# Side-chain swaps in a nanobody against a Halochromatium recombinase

The target was a recombinase from Halochromatium.

Target sequence: MMLGPEQLSPEQIEKDNERLLSAFEQWLGDAGLSEATVDRHVTNISFFLEHFLQYYDAVDARNGAEYVAEFLGDWFIRKAMWSSEASIKGNAASLKKFYAFLAERGEVEQQVVKDLNQTIKAGMPLWLESMRRYMDLDEDEW

Starting nanobody, numbered sequentially rather than by an antibody scheme: QVQLVESGGGLVQAGGSLRLSCAASGSTKYIYSWGWYRQAPGKQRELVAAIFHDGSTNYADSVKGRFTLSRDNAKNTVYLQMNSLKPEDTAVYYCNVMQKHEYWGQGTQVTVSS

Co-folded model of the target and the binder:
Amino acid sequence: MMLGPEQLSPEQIEKDNERLLSAFEQWLGDAGLSEATVDRHVTNISFFLEHFLQYYDAVDARNGAEYVAEFLGDWFIRKAMWSSEASIKGNAASLKKFYAFLAERGEVEQQVVKDLNQTIKAGMPLWLESMRRYMDLDEDEW
Amino acid sequence: QVQLVESGGGLVQAGGSLRLSCAASGSTKYIYSWGWYRQAPGKQRELVAAIFHDGSTNYADSVKGRFTLSRDNAKNTVYLQMNSLKPEDTAVYYCNVMQKHEYWGQGTQVTVSS
């Protein structure tokens, strides 16, 4: 593996995401989660890594935690057809597990996990309010 | 890469029923959205129904109560049960999968005669 500045090309990020998602799936299964629960978490993270983090510029999964507030508080609400208060909470849970998984592998620092957890705790009330407002605007445009 | 095979379209009288099937093969992991769009001549393609990976669904208002989407994970297939069909349901129906990339079926014609 090249030991350069740890920036991957878009093509390298795509392949790395496939590897990380497969490893995350295994890690969740080894923790004893049901197949349905594993699938939900992995699919949530696939959407985050493959769609959101690649939406503007290709962003390495290891650098993605700082974008979670933008994801859950704005982009997910507007772009995912299944966005809801429940799915915001579900995605938050998946993101916590994913970054804990990366930290366990030594791919991010534990401080990243701590910062992510605090970002989610502080942001969740505002994100759920934004989701409610978004649904109200959609109803008005009926 | 995902391949989608649609079946079940045809000609039916108003008030009748059809069941569309869409079978997926290839790399079918991490499907975010799986469902049906339709396009009538001279009109824009519109969402009919989709089922999401969290089990929730979305239906166009024009089909709510008449159409039911279901997913069989063991067969990698979604079904669209279309009841109480109307002439305005006449369109080409396209299966759609949203994954890392978006995939479309070839389309199946549904024609509802009055």

All structures and binding outcomes described here were computed predictions, not measurements.

## 1. Asn58Lys

The takeaway for Asn58Lys was that predicted binding improved. In the binder's CDR2, Asn58 had made no lasting contact with the target, whereas the longer lysine just reached target Met81. Elsewhere, binder Lys100 lost its salt bridge to target Glu18. These contacts did not explain the gain, although extra positive charge may have suited an acidic target. This variant became the working design.

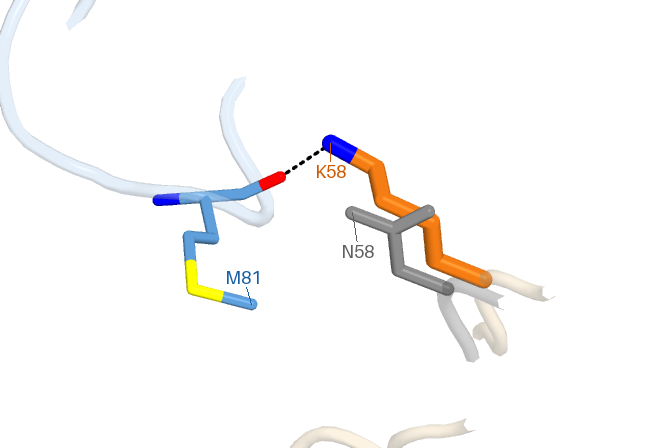
Asn58Lys beside target Met81, with the old side chain in gray, the new one in orange and the target residue in blue. The close-ups each come from a single predicted structure, whose polar contacts are dashed; the discussion ignores those that don't recur across predictions.

## 2. Ile31Asn

Per the model, Ile31Asn probably lowered affinity for the target. Both side chains at this CDR1 position only grazed target Thr43, so the contacts offered no explanation. A polar amide may have supported the loop less well than a branched hydrophobic group. Ile31 stayed.

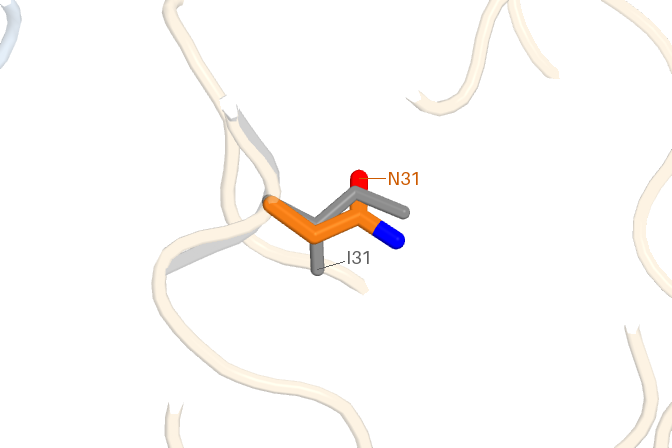
Ile31Asn, with no target residue near enough to be drawn.

## 3. Tyr32Phe

The Tyr32Phe form of the binder was predicted to grip the target much less tightly. Tyr32, in CDR1, nestled among target Thr43, Ser46, Phe47, His51 and Trp82, and hydrogen-bonded to Ser46. Phenylalanine kept the packing but, lacking the hydroxyl, lost the bond. In this background the polar anchor apparently mattered a great deal, and the return of the salt bridge from binder Lys100 to target Glu18 did not compensate. The swap was dropped.

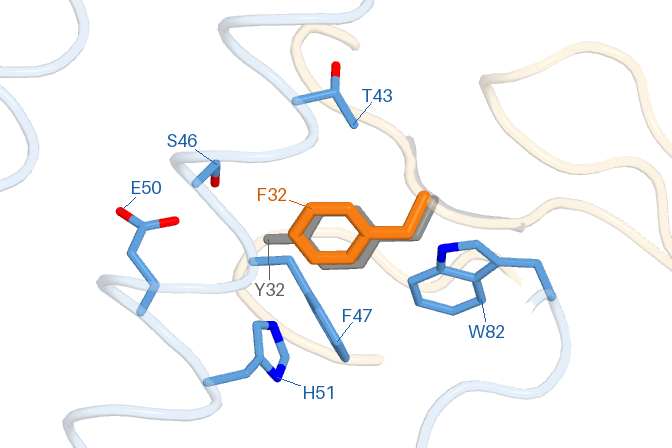
Tyr32Phe among target Thr43, Ser46, Phe47, His51 and Trp82.

## 4. His53Ser and Gln99His

His53Ser and Gln99His together sharply weakened modelled binding. In CDR2, His53 had rested against target Thr43 and Trp82 and hydrogen-bonded to Asn44; the small serine only skimmed target Arg40, Thr43 and Asn44. In CDR3, the backbone hydrogen bond from Gln99 to target His51 gave way to a glancing contact. Binder Tyr30 also came off target Leu21, while binder Lys100 regained target Glu18.

Each swapped position lost a hydrogen bond, so the damage could not be assigned to either alone. Neither swap was kept.

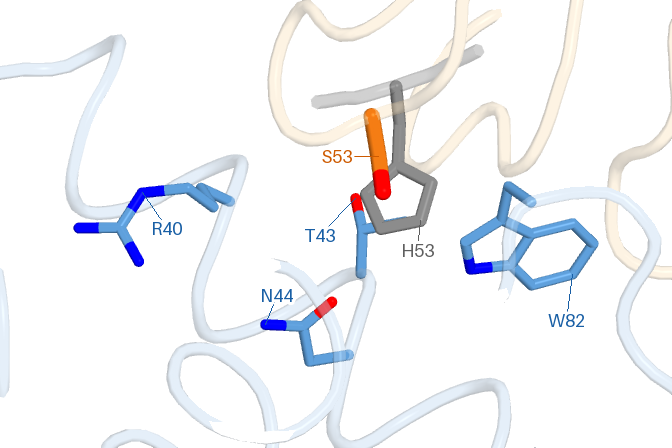
His53Ser with target Arg40, Thr43, Asn44 and Trp82.

## 5. Tyr32Arg

For Tyr32Arg, the model returned impaired binding. Arginine still lay against target Phe47 and Trp82 but gave up Thr43, Ser46 and His51, including the hydrogen bond to Ser46. Binder Gln99 lost its bond to target His51, binder Tyr30 traded contact with target Leu21 for a hydrogen bond to Glu25, and binder Lys100 again paired with target Glu18.

A flexible, charged chain probably filled this site less well than tyrosine, though the contacts did not make clear why it cost less than phenylalanine had. The working design was unchanged.

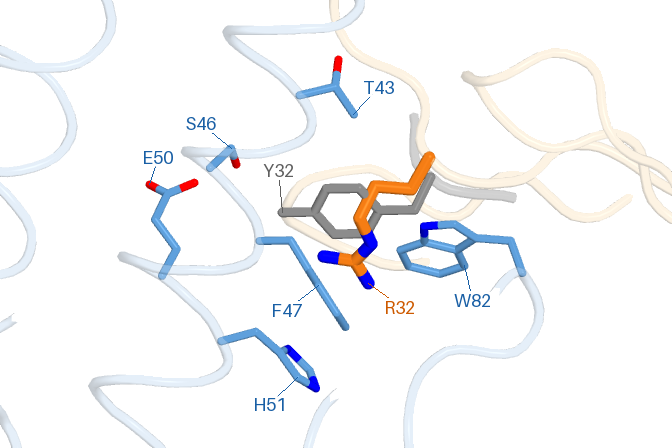
Tyr32Arg among target Thr43, Ser46, Phe47, His51 and Trp82.

## 6. Tyr30Arg and Tyr32Phe

The upshot of Tyr30Arg with Tyr32Phe was that computed binding deteriorated. Tyr30, in CDR1, had covered target Leu21, Val42 and Ser46, a largely hydrophobic patch that arginine merely brushed. Phe32 again kept its packing without the bond to target Ser46. The salt bridge from binder Lys29 to target Glu25 and the hydrogen bond from binder His53 to target Asn44 also went, although binder Lys100 recovered target Glu18.

The pair was discarded. Still, it did less harm than Tyr32Phe alone, which these contacts did not account for.

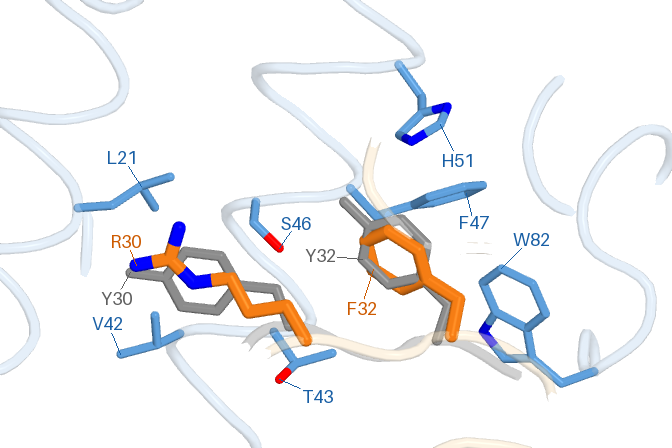
Tyr30Arg and Tyr32Phe with target Leu21, Val42, Ser46, Phe47, His51 and Trp82.

## 7. His53Leu

According to the model, His53Leu probably lowered affinity a great deal. Leucine preserved the contacts with target Thr43 and Trp82, and the only interaction lost was the hydrogen bond to target Asn44. This clean comparison suggested that hydrophobic bulk was not enough here and that histidine's polar ring nitrogens mattered. His53 was retained.

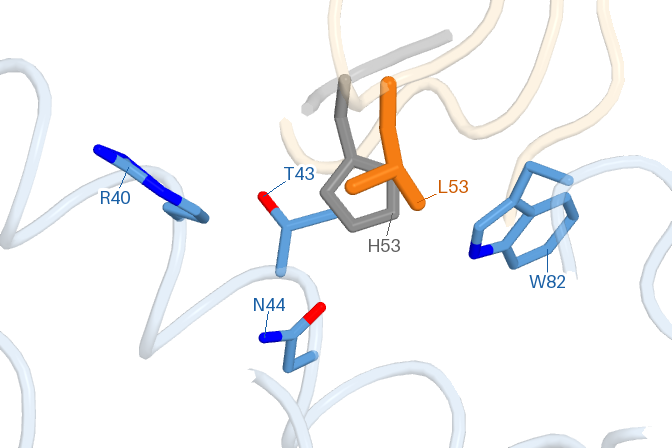
His53Leu with target Arg40, Thr43, Asn44 and Trp82.

## 8. Asp54Glu

The Asp54Glu form was expected to hold the target more tightly. Asp54, in CDR2, had been at the very limit of contact with target Trp82 and Ser87, while glutamate settled against Ser87. With the charge unchanged, the reach of an extra methylene was the likely benefit. The bridge from binder Lys100 to target Glu18 also returned, but it had done so in several poorer variants too. Glu54 joined Lys58 in the working design.

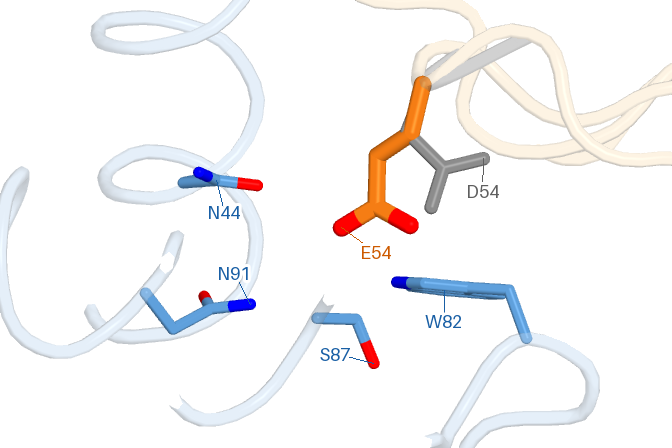
Asp54Glu near target Asn44, Trp82, Ser87 and Asn91.

## 9. Ile31Val

Ile31Val in the binder left predicted binding about as it was. Valine, like isoleucine, made only marginal contact with target Thr43, and binder Tyr30 slipped off target Ser46 at no evident cost. Set beside the asparagine result, this suggested that a branched hydrophobic residue suited position 31, with exact size less important. The working design kept isoleucine.

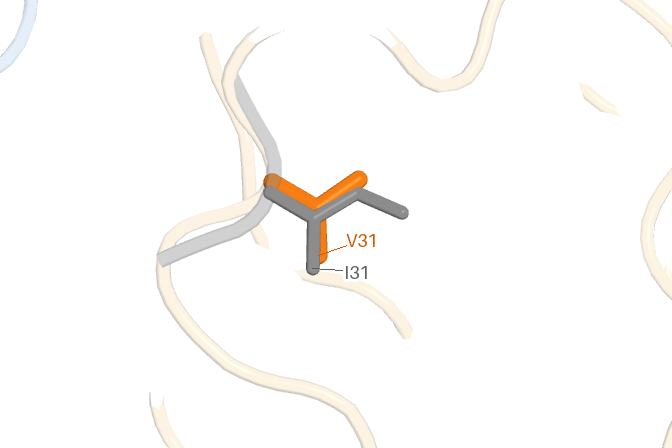
Ile31Val, with no target residue close enough to show.

## 10. His53Gln

The model's output for His53Gln was impaired binding. In the working design, histidine contacted target Arg40, Thr43 and Trp82 and bonded to Asn44; glutamine held only Thr43. Binder Tyr32 gained a hydrogen bond to the backbone of target Phe47, which may have softened the loss. Although an amide can form hydrogen bonds, it seemed unable to reproduce the geometry of the ring, and the swap was set aside.

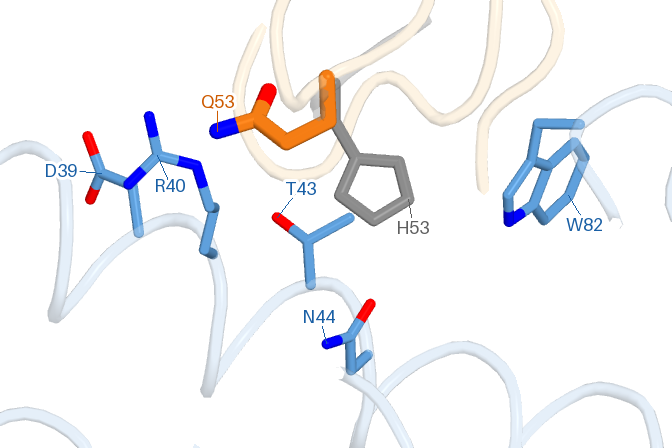
His53Gln with target Asp39, Arg40, Thr43, Asn44 and Trp82.

## 11. Tyr30Trp and Tyr32Phe

For Tyr30Trp with Tyr32Phe, the takeaway was that predicted binding improved. Tryptophan kept target Leu21 and Val42, released Ser46 and extended over Ser22 and Thr43. Phe32 stayed against target Phe47, His51 and Trp82, letting go of Thr43 and Ser46, hydrogen bond included.

Tyr32Phe had been very costly alone in an earlier working design, so the broad indole plausibly compensated, taking over target Thr43 and leaving Phe32 a mainly aromatic niche. Tyr30Trp was never tried alone, however, and the gain belonged to the pair. Both swaps entered the working design.

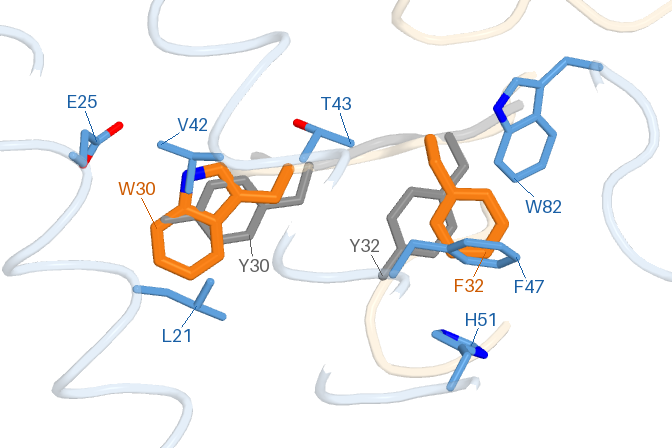
Tyr30Trp and Tyr32Phe with target Leu21, Val42, Thr43, Phe47, His51 and Trp82.

## 12. Lys29Asn

Per the model, Lys29Asn probably reduced affinity. Lys29, in CDR1, had formed a salt bridge with target Glu25, and the shorter, neutral asparagine found no stable partner. Losing that charge pair was the simplest explanation, and lysine stayed.

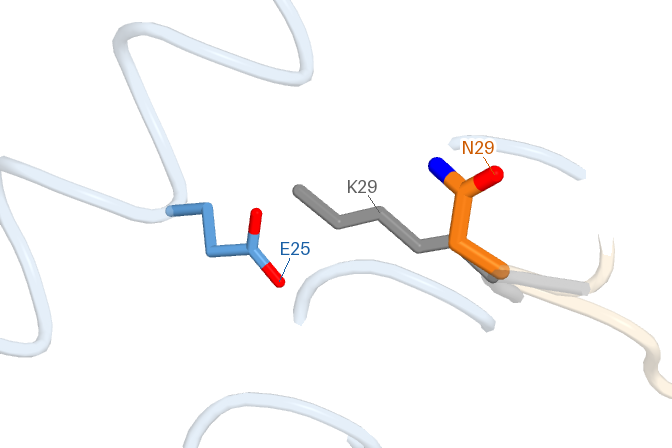
Lys29Asn beside target Glu25.

## 13. Ser33Arg and Phe52Met

The binder carrying Ser33Arg and Phe52Met was predicted to grip far less tightly. In CDR1, arginine pressed against target Met81, which serine had scarcely reached. In CDR2, methionine contacted target Met81 and Trp82, as phenylalanine had.

The contacts alone therefore did not explain the drop. A bulky charge beside a hydrophobic patch, the loss of a rigid aromatic ring, or both could have been responsible. Neither swap was carried forward.

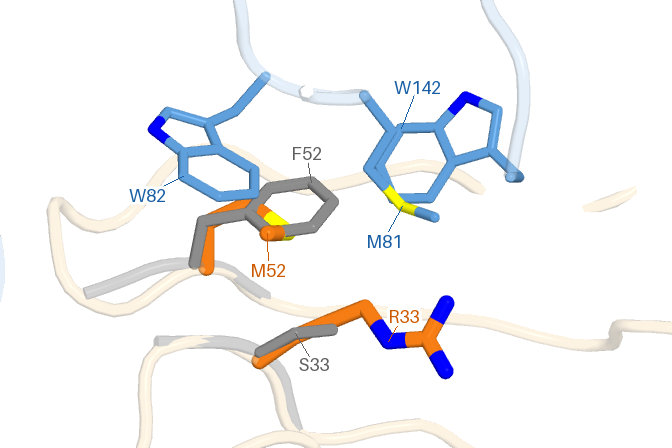
Ser33Arg and Phe52Met with target Met81, Trp82 and Trp142.

## 14. Ser56Tyr

Ser56Tyr in the binder's CDR2 weakened computed binding. Serine had only grazed target Trp82, whereas tyrosine lay against it, so added contact came with a poorer result. The large ring may have carried a cost in crowding or desolvation that the contacts did not reveal. Ser56 remained.

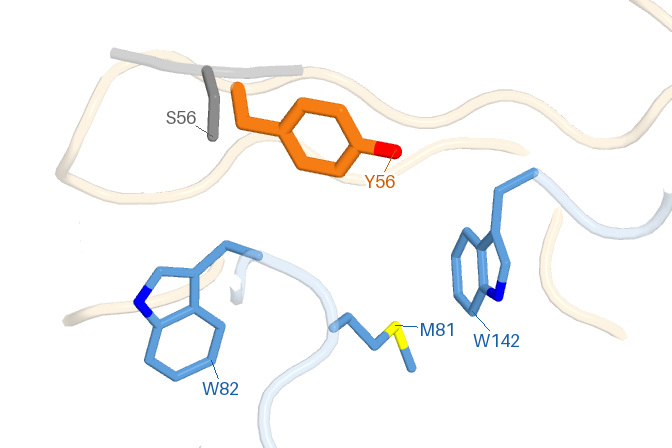
Ser56Tyr near target Met81, Trp82 and Trp142.

## 15. His53Thr

For His53Thr, the model gave severely impaired binding. Threonine kept target Thr43 but lost Trp82 and the hydrogen bond to Asn44, and binder Trp30 lifted off target Ser22. The hydroxyl presumably sat too near the backbone to replace a ring nitrogen. Like serine, leucine and glutamine, threonine failed to preserve that bond, and histidine stayed.

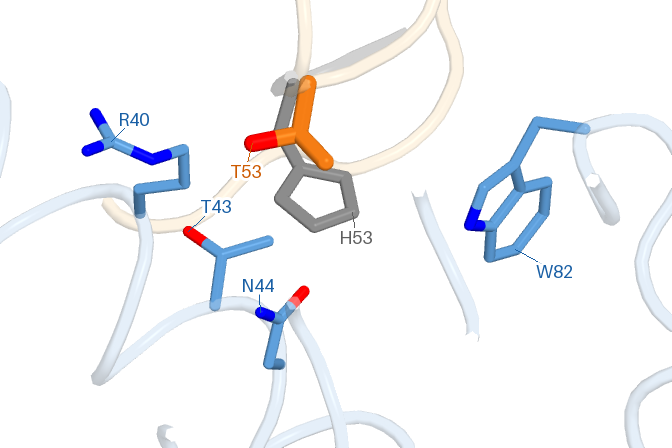
His53Thr with target Arg40, Thr43, Asn44 and Trp82.

## 16. Trp30Ile

The upshot of Trp30Ile was that modelled binding deteriorated sharply. Isoleucine retained target Thr43 but lost Leu21, Ser22 and Val42. Binder Lys29 switched from target Glu25 to Glu18, binder Phe32 picked up target Thr43 and Ser46, and binder His53 lost its bond to target Asn44. Hydrophobicity without the ring's breadth seemed insufficient to keep the loops seated. The swap was rejected.

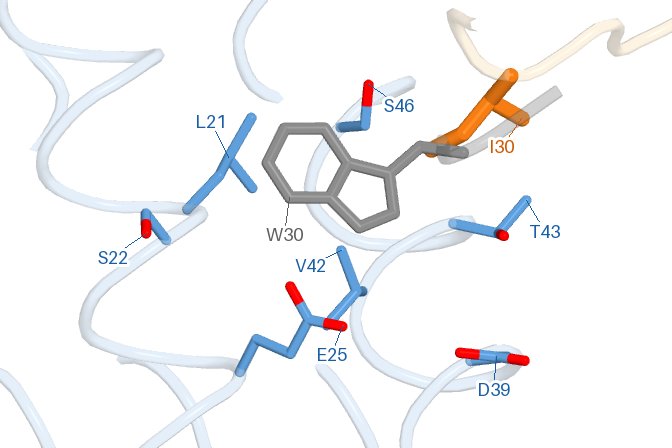
Trp30Ile with target Leu21, Ser22, Glu25, Val42, Thr43 and Ser46.

## 17. Trp30Ala

By the model's estimate, Trp30Ala probably cut affinity greatly. Alanine left target Leu21, Ser22 and Val42 and made only faint contact with Thr43 and Ser46. Binder Phe32 again spread onto target Thr43 and Ser46, and binder Met98 met target His51, but binder His53 once more lost target Asn44. This supported the idea that a large ring at position 30 also helped position CDR2. Trp30 was kept.

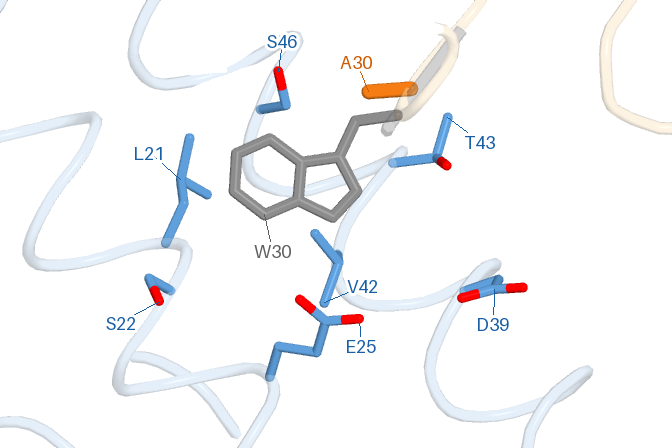
Trp30Ala with target Leu21, Ser22, Val42, Thr43 and Ser46.

## The final design

The best design was variant 11, carrying Tyr30Trp, Tyr32Phe, Asp54Glu and Asn58Lys. Its predicted binding was far better than that of the starting nanobody, and its interface was modelled with confidence.

Final sequence: QVQLVESGGGLVQAGGSLRLSCAASGSTKWIFSWGWYRQAPGKQRELVAAIFHEGSTKYADSVKGRFTLSRDNAKNTVYLQMNSLKPEDTAVYYCNVMQKHEYWGQGTQVTVSS

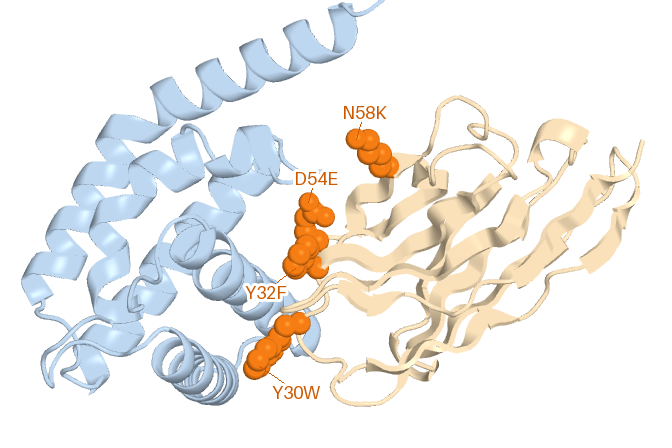
The whole final complex, with the target in pale blue, the binder in pale orange and the side chains that differ from the start as orange spheres.

## What this target wanted from a binder

The predictions favored an aromatic core: binder Trp30 across target Leu21, Ser22, Val42 and Thr43, binder Phe32 against target Phe47, His51 and Trp82, and binder Phe52 on target Met81 and Trp82. Phenylalanine at 32 was favored only alongside Trp30; next to Tyr30, tyrosine did much better. At binder position 53, histidine alone among the residues tried combined packing with a hydrogen bond to target Asn44.

Around that core, the favored design paired binder Lys29 with target Glu25 and binder Lys100 with target Glu14 and Glu18, and kept the backbone bond from binder Gln99 to target His51. The predictions also preferred glutamate at binder position 54, which ended up against target Trp82, along with lysine at 58 and isoleucine or valine at 31.

They disfavored non-aromatic residues at binder position 30, arginine at 32, every tested replacement of His53, asparagine at 29 or 31, tyrosine at 56, and Arg33 combined with Met52. Added contact was no guarantee of better predicted binding, which tended to favor broad rings on the hydrophobic patches with the neighboring polar anchors intact.